Reshaping a Two-Helix Minibinder for a BON Domain Protein

The starting design is a 76-residue minibinder, two helices joined by a loop, with no reliable predicted position on its target. That target is a BON domain-containing protein from candidate phyla bacteria.

Target sequence: MDQTEQYKAVMSEIIAKQSIILGPDMSVMRAKKVAGVTVSEKGEVLEIEGDPAEALKQLIDTYVELSGQIVKNALGSIFIKYPEITQSH

Starting design: QPPVTRAELRRFRAVRRLMRRNMRRAVRRDRRAGRRAGRPVGPGVADLSPLAREVVEIVRAHDRRYLSLLRRARAQ

In silico complex, binder last:
């Protein structure tokens, strides 16, 4: 799996986890606001324009704004599946 | 720190209500699944799956932020 596809998969899993917390409508609506990222109505990330690491950071930031920093603690189980992806700092 | 606005309070309240509703649904689902699978199921968080525990913790953290926001708003 190439790196861009890994970013799409990670971001889709994050959106799905946030859908449990915020409900699917709010989670997907917020994800759709991330610039350069095309998100389906089901919350799948279809395309990323520009730097995928920056897109991932912006997606996490939008959920941290709503749900708080504890969101980052919940992401470890997702990142274990994609060891080639480093979290933005 | 910038002042807390009425719009900010309304948004935070709406998100809080949504998160609490979704948490209650997730916990009920988790407890039903646990009973069907023979897992211990109690009234607290100790017997919840890791995912359901994470949801509860996130909602509790958001509640604390909401209370902090209310205190700031009252002090202005």
């Amino acid at each position: 799996m190439d790196q861009t596809e890994q970013y799409k998969a990670v971001m889709s899993e994050i959106i799905a986890k946030q859908s449990i917390i915020l409900g699917p409508d709010m989670s997907v609506m917020r994800a759709k606001k991330v610039a350069g990222v095309t998100v389906s109505e089901k919350g799948e990330v279809l395309e990323i324009e520009g730097d995928p690491a920056e897109a991932l950071k912006q997606l996490i930031d939008t959920y941290v704004e709503l749900s708080g920093q504890i969101v980052k603690n919940a992401l470890g189980s997702i990142f274990i599946k994609y060891p080639e992806i480093t979290q933005s700092h | 720190q910038p002042p807390v606005t009425r719009a900010e309070l309304r948004r935070f309240r709406a998100v809080r209500r949504l998160m609490r509703r979704n948490m209650r649904r997730a916990v009920r689902r988790d407890r039903r699944a646990g009973r069907r699978a023979g897992r211990p199921v109690g009234p607290g968080v100790a017997d919840l799956s890791p995912l359901a525990r994470e949801v509860v913790e996130i909602v509790r953290a958001h509640d604390r932020r909401y209370l902090s926001l209310l205190r700031r708003a009252r002090a202005q």

All structures and outcomes here are model predictions, and experiments might disagree. Each step edits the incumbent, the best design so far. Residues are the binder's unless assigned to the target.

Step 1. Asparagine 22 to leucine, in the first helix, comes with arginine 65 to lysine, in the second. Neither original residue has dependable contacts. In terms of predicted binding, the pair is a step backward. The binder remains unsettled, so contacts offer no explanation.

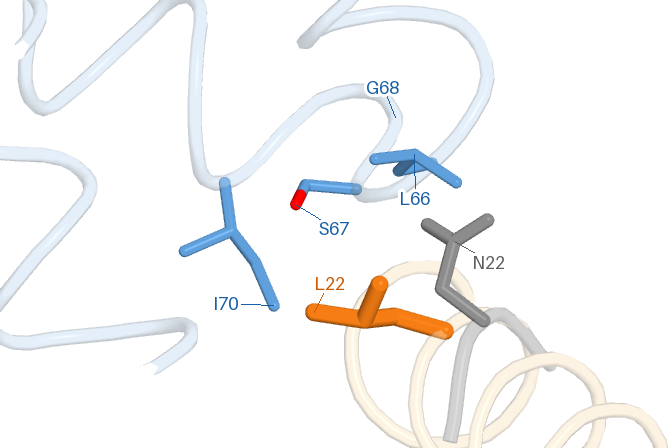
Asparagine 22 to leucine near target Leu66, Ser67 and Ile70, with the old binder laid onto the new pose (old side chain gray, new orange, target blue). Only one of the repeated predictions is pictured each time, with dashes for its possible hydrogen bonds; only those that persist from model to model count as bonds in the text.

Step 2. Asparagine 22, still without a known partner, goes to glutamine. Against the target, this form is predicted to perform worse than the incumbent. No clear pose emerges to show why a slightly longer amide hurts.

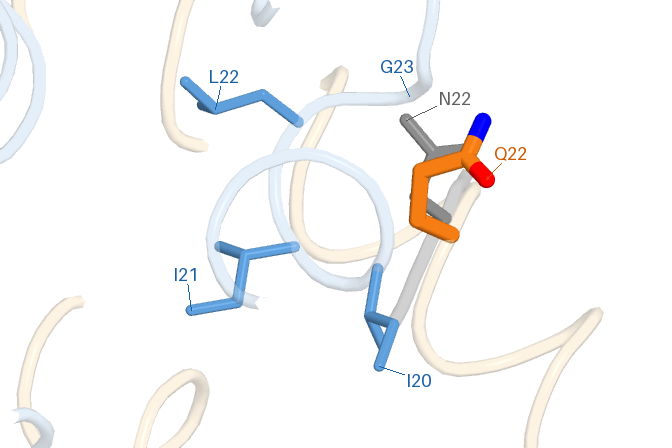
Asparagine 22 to glutamine, with target Ile20, Ile21, Leu22 and Gly23.

Step 3. Alanine 26 to leucine joins glutamate 57 to alanine, one on each helix and neither with established contacts. The computed verdict is improved binding, and this becomes the incumbent. The binder now settles, with Leu26 grazing target Ile20 and Ala57 making no lasting contact. Added hydrophobic surface may help, but either edit could be responsible.

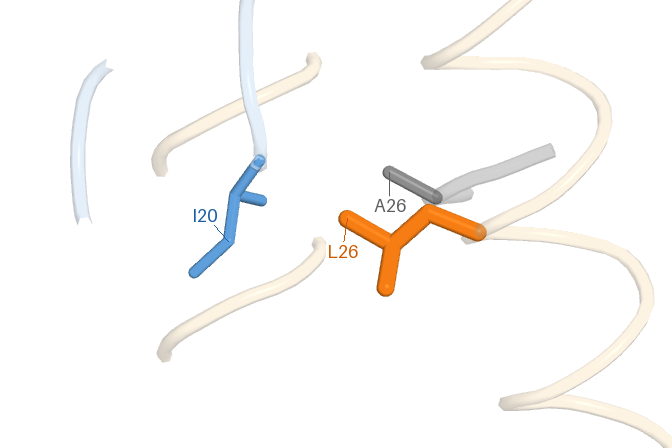
Alanine 26 to leucine, with target Ile20.

Step 4. Alanine 14, a first-helix residue with no consistent target contact, goes to phenylalanine. The edit appears highly beneficial to predicted binding and is carried forward. The ring rests against target Met26, while Arg11 and Val15 gain contacts with target Leu66 and Ser67 respectively, and Ile58 leaves target Ile70. Methionine's flexible, sulfur-bearing side chain suits an aromatic partner, and the pairing probably anchors this helix.

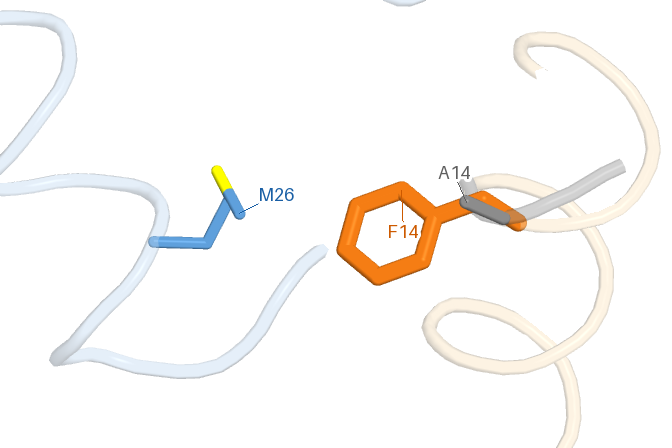
Alanine 14 to phenylalanine, with target Met26.

Step 5. Methionine 19 to tyrosine comes with glutamate 54 to asparagine. Met19 lies against target Ile21 and Leu22, and Glu54, on the second helix, forms a salt bridge with target Lys17. Under these edits, predicted affinity drops steeply. The binder loses its defined position, perhaps through the missing charge, the bulkier ring or both.

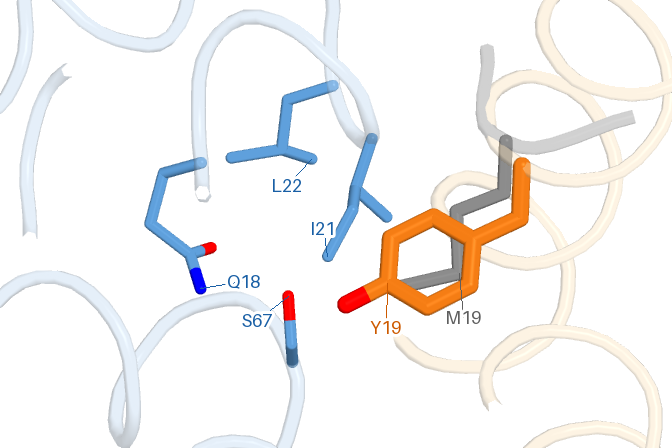
Methionine 19 to tyrosine, with target Gln18, Ile21, Leu22 and Ser67.

Step 6. Glutamate 54 to arginine changes only the partner of target Lys17. For predicted binding, this is a large step backward, and no reliable pose remains. The likely cause is that an attractive charge pair becomes two positive charges.

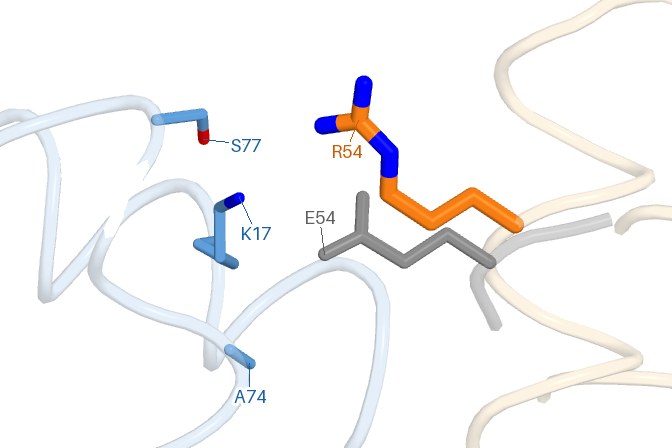
Glutamate 54 to arginine, with target Lys17, Ala74 and Ser77.

Step 7. Leucine 18 to isoleucine accompanies alanine 61 to glutamine. Leu18, on the first helix, meets target Met26, and Ala61, on the second, meets target Ile70. This form is predicted to perform far worse than the incumbent. Ile18 contacts target Leu22 instead and Gln61 only brushes target Ile70, though Asn22 gains a hydrogen bond to the target's Ile21 backbone. Altered branching or a polar group on a greasy surface could be responsible.

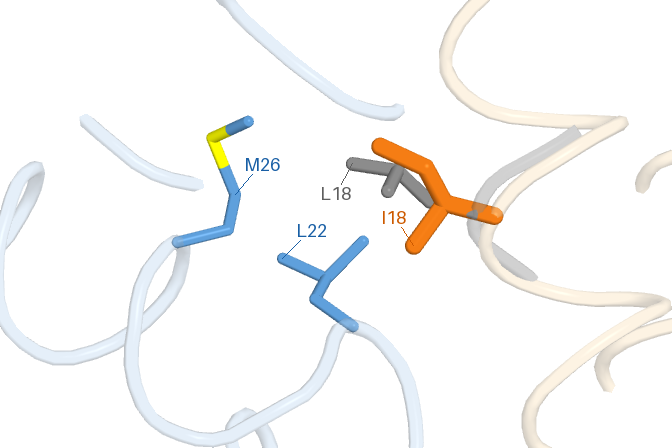
Leucine 18 to isoleucine, with target Leu22 and Met26.

Step 8. Leucine 18 to isoleucine, again at target Met26, now comes with isoleucine 58 to tyrosine, where the old residue touches target Ile21 and Ala74. The computed verdict is much worsened binding. Ile18 reaches target Leu22 and Met26, and Tyr58 adds target Ile70 and Val71. However, Val15 loses target Ser67, and Asn22 shifts its hydrogen bond from the target's Leu22 backbone to that of Ile21. The extra contacts may come at the cost of overall fit.

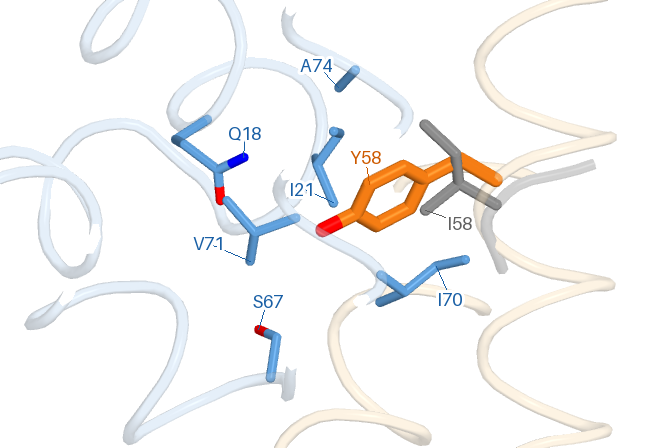
Isoleucine 58 to tyrosine, with target Ile21, Ile70, Val71 and Ala74.

Step 9. Valine 15 to tyrosine joins methionine 19 to serine. Val15 sits against target Leu66 and Ser67, and Met19 against target Ile21 and Leu22. The pair appears severely detrimental to predicted binding, and placement becomes uncertain. Tyrosine may crowd one spot while serine leaves the next underfilled.

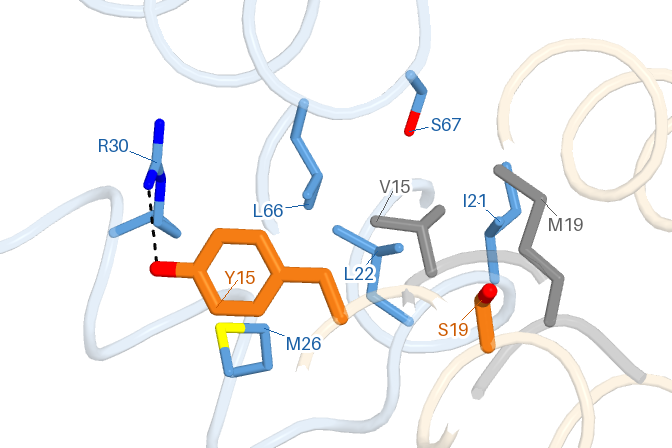
Valine 15 to tyrosine and methionine 19 to serine, with target Ile21, Leu22, Leu66 and Ser67.

Step 10. Alanine 61 to valine comes with histidine 62 to serine. Ala61 contacts target Ile70, and His62 skims target Ser67. Expected affinity moves sharply downward. Val61 keeps the contact with target Ile70, which Ser62 just reaches. Valine's poor helix propensity or the loss of the ring might matter, but the contacts say little.

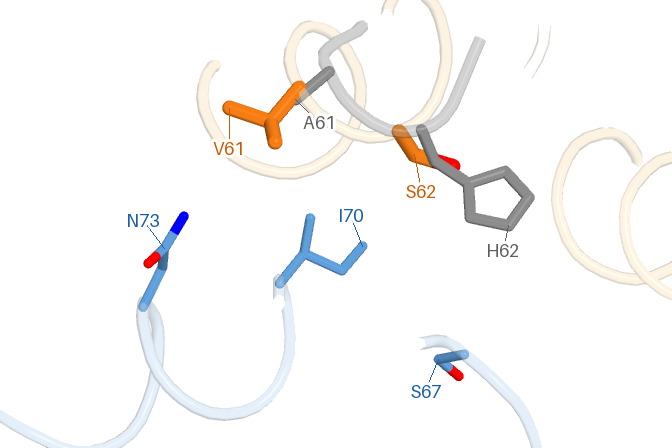
Alanine 61 to valine and histidine 62 to serine, with target Ser67, Ile70 and Asn73.

Step 11. Leucine 18 to glutamine accompanies arginine 65 to asparagine. Leu18 leans on target Met26, while Arg65 grazes target Gln69. In predicted binding, this is a major setback, with no dependable pose. A polar amide plausibly suits the hydrophobic patch poorly, though the second edit may contribute.

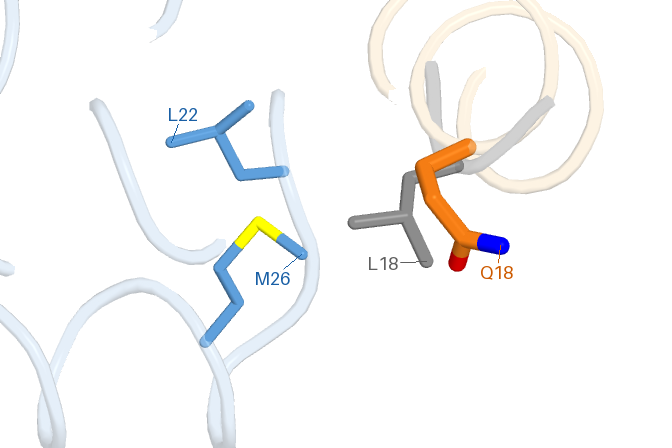
Leucine 18 to glutamine, with target Leu22 and Met26.

Step 12. Leucine 18 to phenylalanine and glutamate 54 to tryptophan replace the partners of target Met26 and Lys17. This form performs far worse in the predictions and fails to settle. Tryptophan cannot form the salt bridge, and either ring may be too bulky.

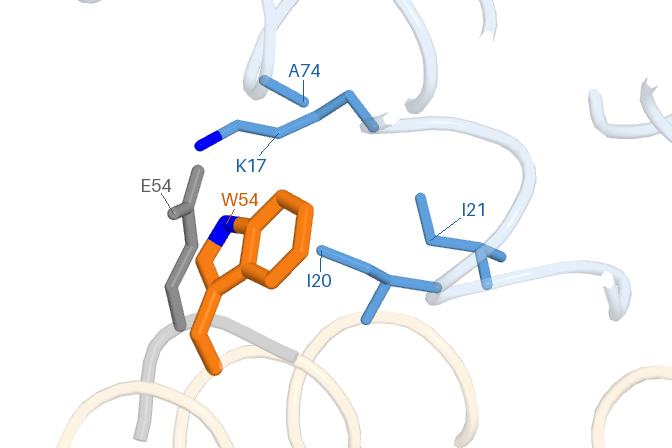
Glutamate 54 to tryptophan, with target Lys17, Ile20, Ile21 and Ala74.

Step 13. Phenylalanine 14 to leucine comes with arginine 36 to alanine. Phe14 covers target Met26, while Arg36, far along the same helix, has no regular partner. The computed verdict is worsened binding. Leu14 hardly reaches target Met26 and Ala36 stays uninvolved, although His62 now sits against target Ser67. Together with step 4, this suggests that position 14 benefits from the ring's reach.

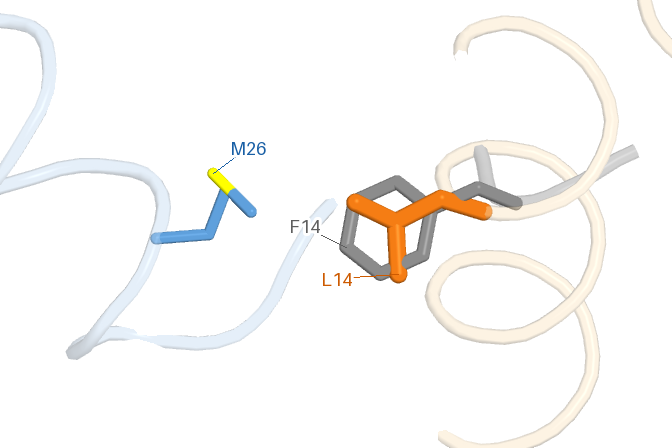
Phenylalanine 14 to leucine, with target Met26.

Step 14. Serine 49 to glycine, in the loop, joins arginine 65 to glutamate. Ser49 has no persistent contact, and Arg65 lightly touches target Gln69. The pair appears inconsequential for predicted binding, so the incumbent stays. Gly49 remains uninvolved, and Glu65 skims target Gly68, Gln69 and Ile70. Such glancing contact may explain why reversing the charge is tolerated.

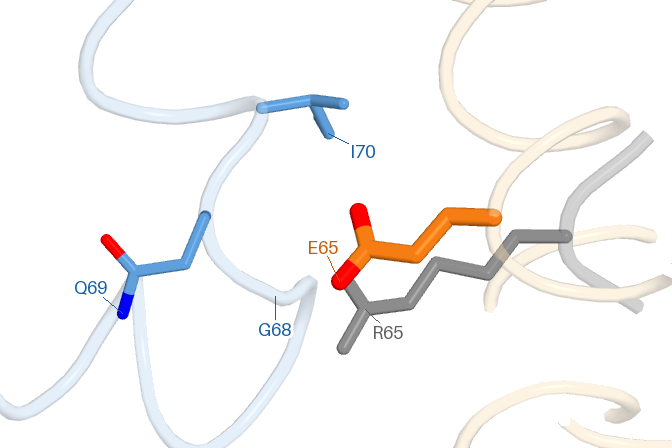
Arginine 65 to glutamate, with target Gly68, Gln69 and Ile70.

Step 15. Asparagine 22 to serine accompanies alanine 61 to leucine. Asn22 hydrogen-bonds to the target's Leu22 backbone, and Ala61 meets target Ile70. Predicted affinity hardly moves, and neither edit is kept. Ser22 bonds to the backbone of Gly23 in the target's loop, while Leu61 holds on to target Ile70. Each replacement seems able to do its predecessor's job, and size alone looks unlikely to limit position 61.

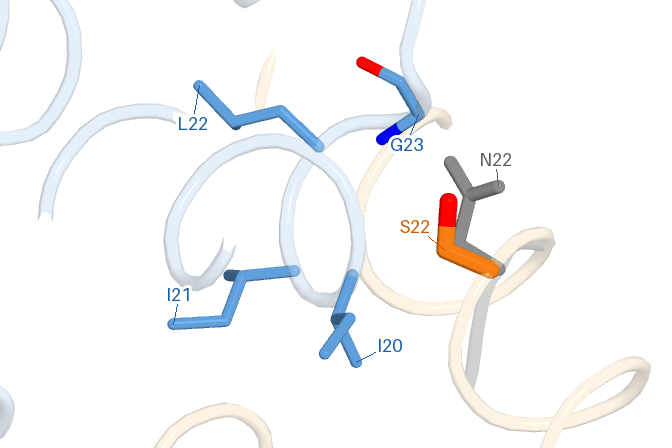
Asparagine 22 to serine, with target Ile20, Ile21, Leu22 and Gly23.

Step 16. Phenylalanine 12 to valine comes with histidine 62 to tyrosine. Phe12, on the first helix, has no stable target contact, and His62 only brushes target Ser67. In predicted binding, the pair is an improvement and becomes the incumbent. Val12 stays out of the interface, while Tyr62 lies against target Ser67 and Ile70. Arg11 trades packing against target Leu66 for a hydrogen bond to its backbone, Leu51 gains target Lys17, and Ile58 loses target Ile21. The larger ring is a plausible contributor, but it is not tested alone.

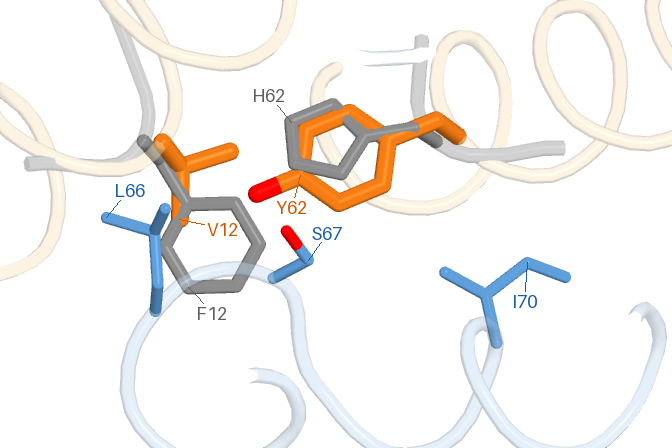
Histidine 62 to tyrosine and phenylalanine 12 to valine, with target Leu66, Ser67 and Ile70.

Step 17. Asparagine 22 to valine joins glutamate 54 to aspartate. Asn22 touches target Ile21 and bonds to the target's Leu22 backbone, while Glu54 pairs with target Lys17. This form is predicted to perform far worse, with no convincing pose. Valine's side chain cannot hydrogen-bond, and aspartate, though still negative, may be too short.

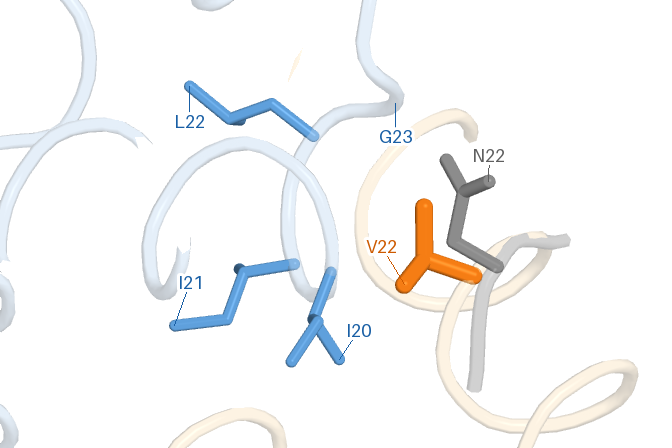
Asparagine 22 to valine near target Ile21, Leu22 and Gly23, with the variant laid onto the earlier design's pose.

Step 18. Asparagine 22 to arginine comes with tyrosine 62 to phenylalanine. Asn22 engages target Ile21 and Leu22, and Tyr62 covers target Ser67 and Ile70. The computed verdict is greatly worsened binding, and the pose is lost. Arginine may be too long for a spot so near the target's backbone, though the missing tyrosine hydroxyl could also matter.

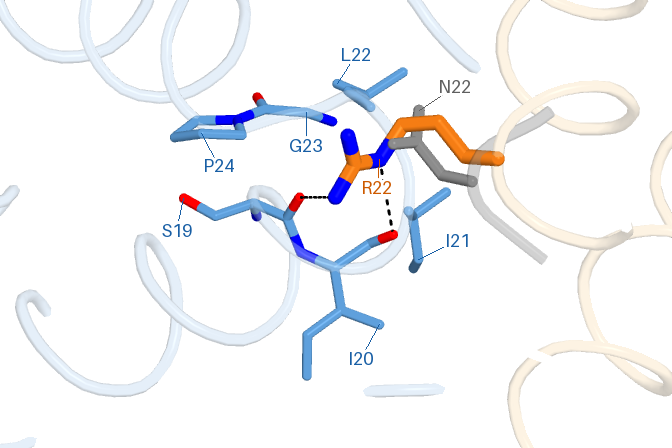
Asparagine 22 to arginine, with target Ile20, Ile21, Leu22, Gly23 and Pro24.

The best design is the one from step 16, with a confidently modelled interface and far better predicted binding than the start. It carries phenylalanine 12 to valine, alanine 14 to phenylalanine, alanine 26 to leucine, glutamate 57 to alanine and histidine 62 to tyrosine.

Final design: QPPVTRAELRRVRFVRRLMRRNMRRLVRRDRRAGRRAGRPVGPGVADLSPLAREVVAIVRAYDRRYLSLLRRARAQ

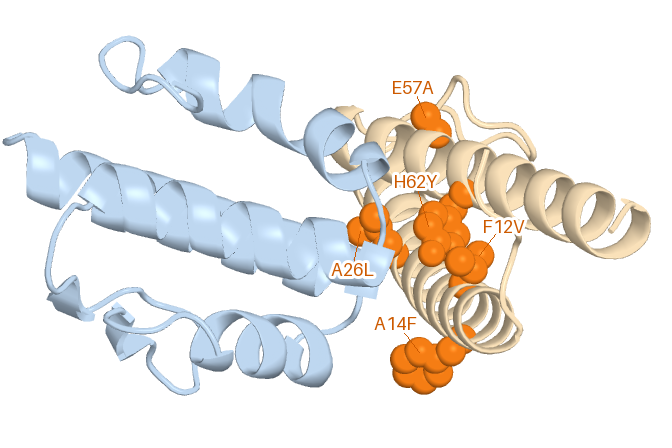
The whole final complex, with the target pale blue, the binder pale orange and side chains that differ from the start as orange spheres.

For this target, the predictions favor a hydrophobic stripe on the binder's first helix. Phe14 and Leu18 cover target Met26, Leu18 and Met19 share target Leu22, Val15 meets target Leu66 and Ser67, and Leu26 reaches target Ile20. The aromatic ring at 14 is the best-supported gain. Position 22 seems to need a small polar side chain, asparagine or serine, that can bond to the target's backbone.

On the second helix, they favor glutamate at 54 opposite target Lys17, flanked by nonpolar Leu51 and Ile58. Alanine or leucine at 61 and tyrosine at 62 suit target Ile70. At the edge, Arg11 bonds to the backbone of target Glu65 and Leu66, and Arg65 to that of target Ser67, though position 65 looks tolerant.

Above all, the predictions argue against a positive charge at 54. They also discourage other replacements there, long or nonpolar residues at 22, and changes to Val15, Leu18, Met19 or Ile58, although most of those warnings rest on paired edits.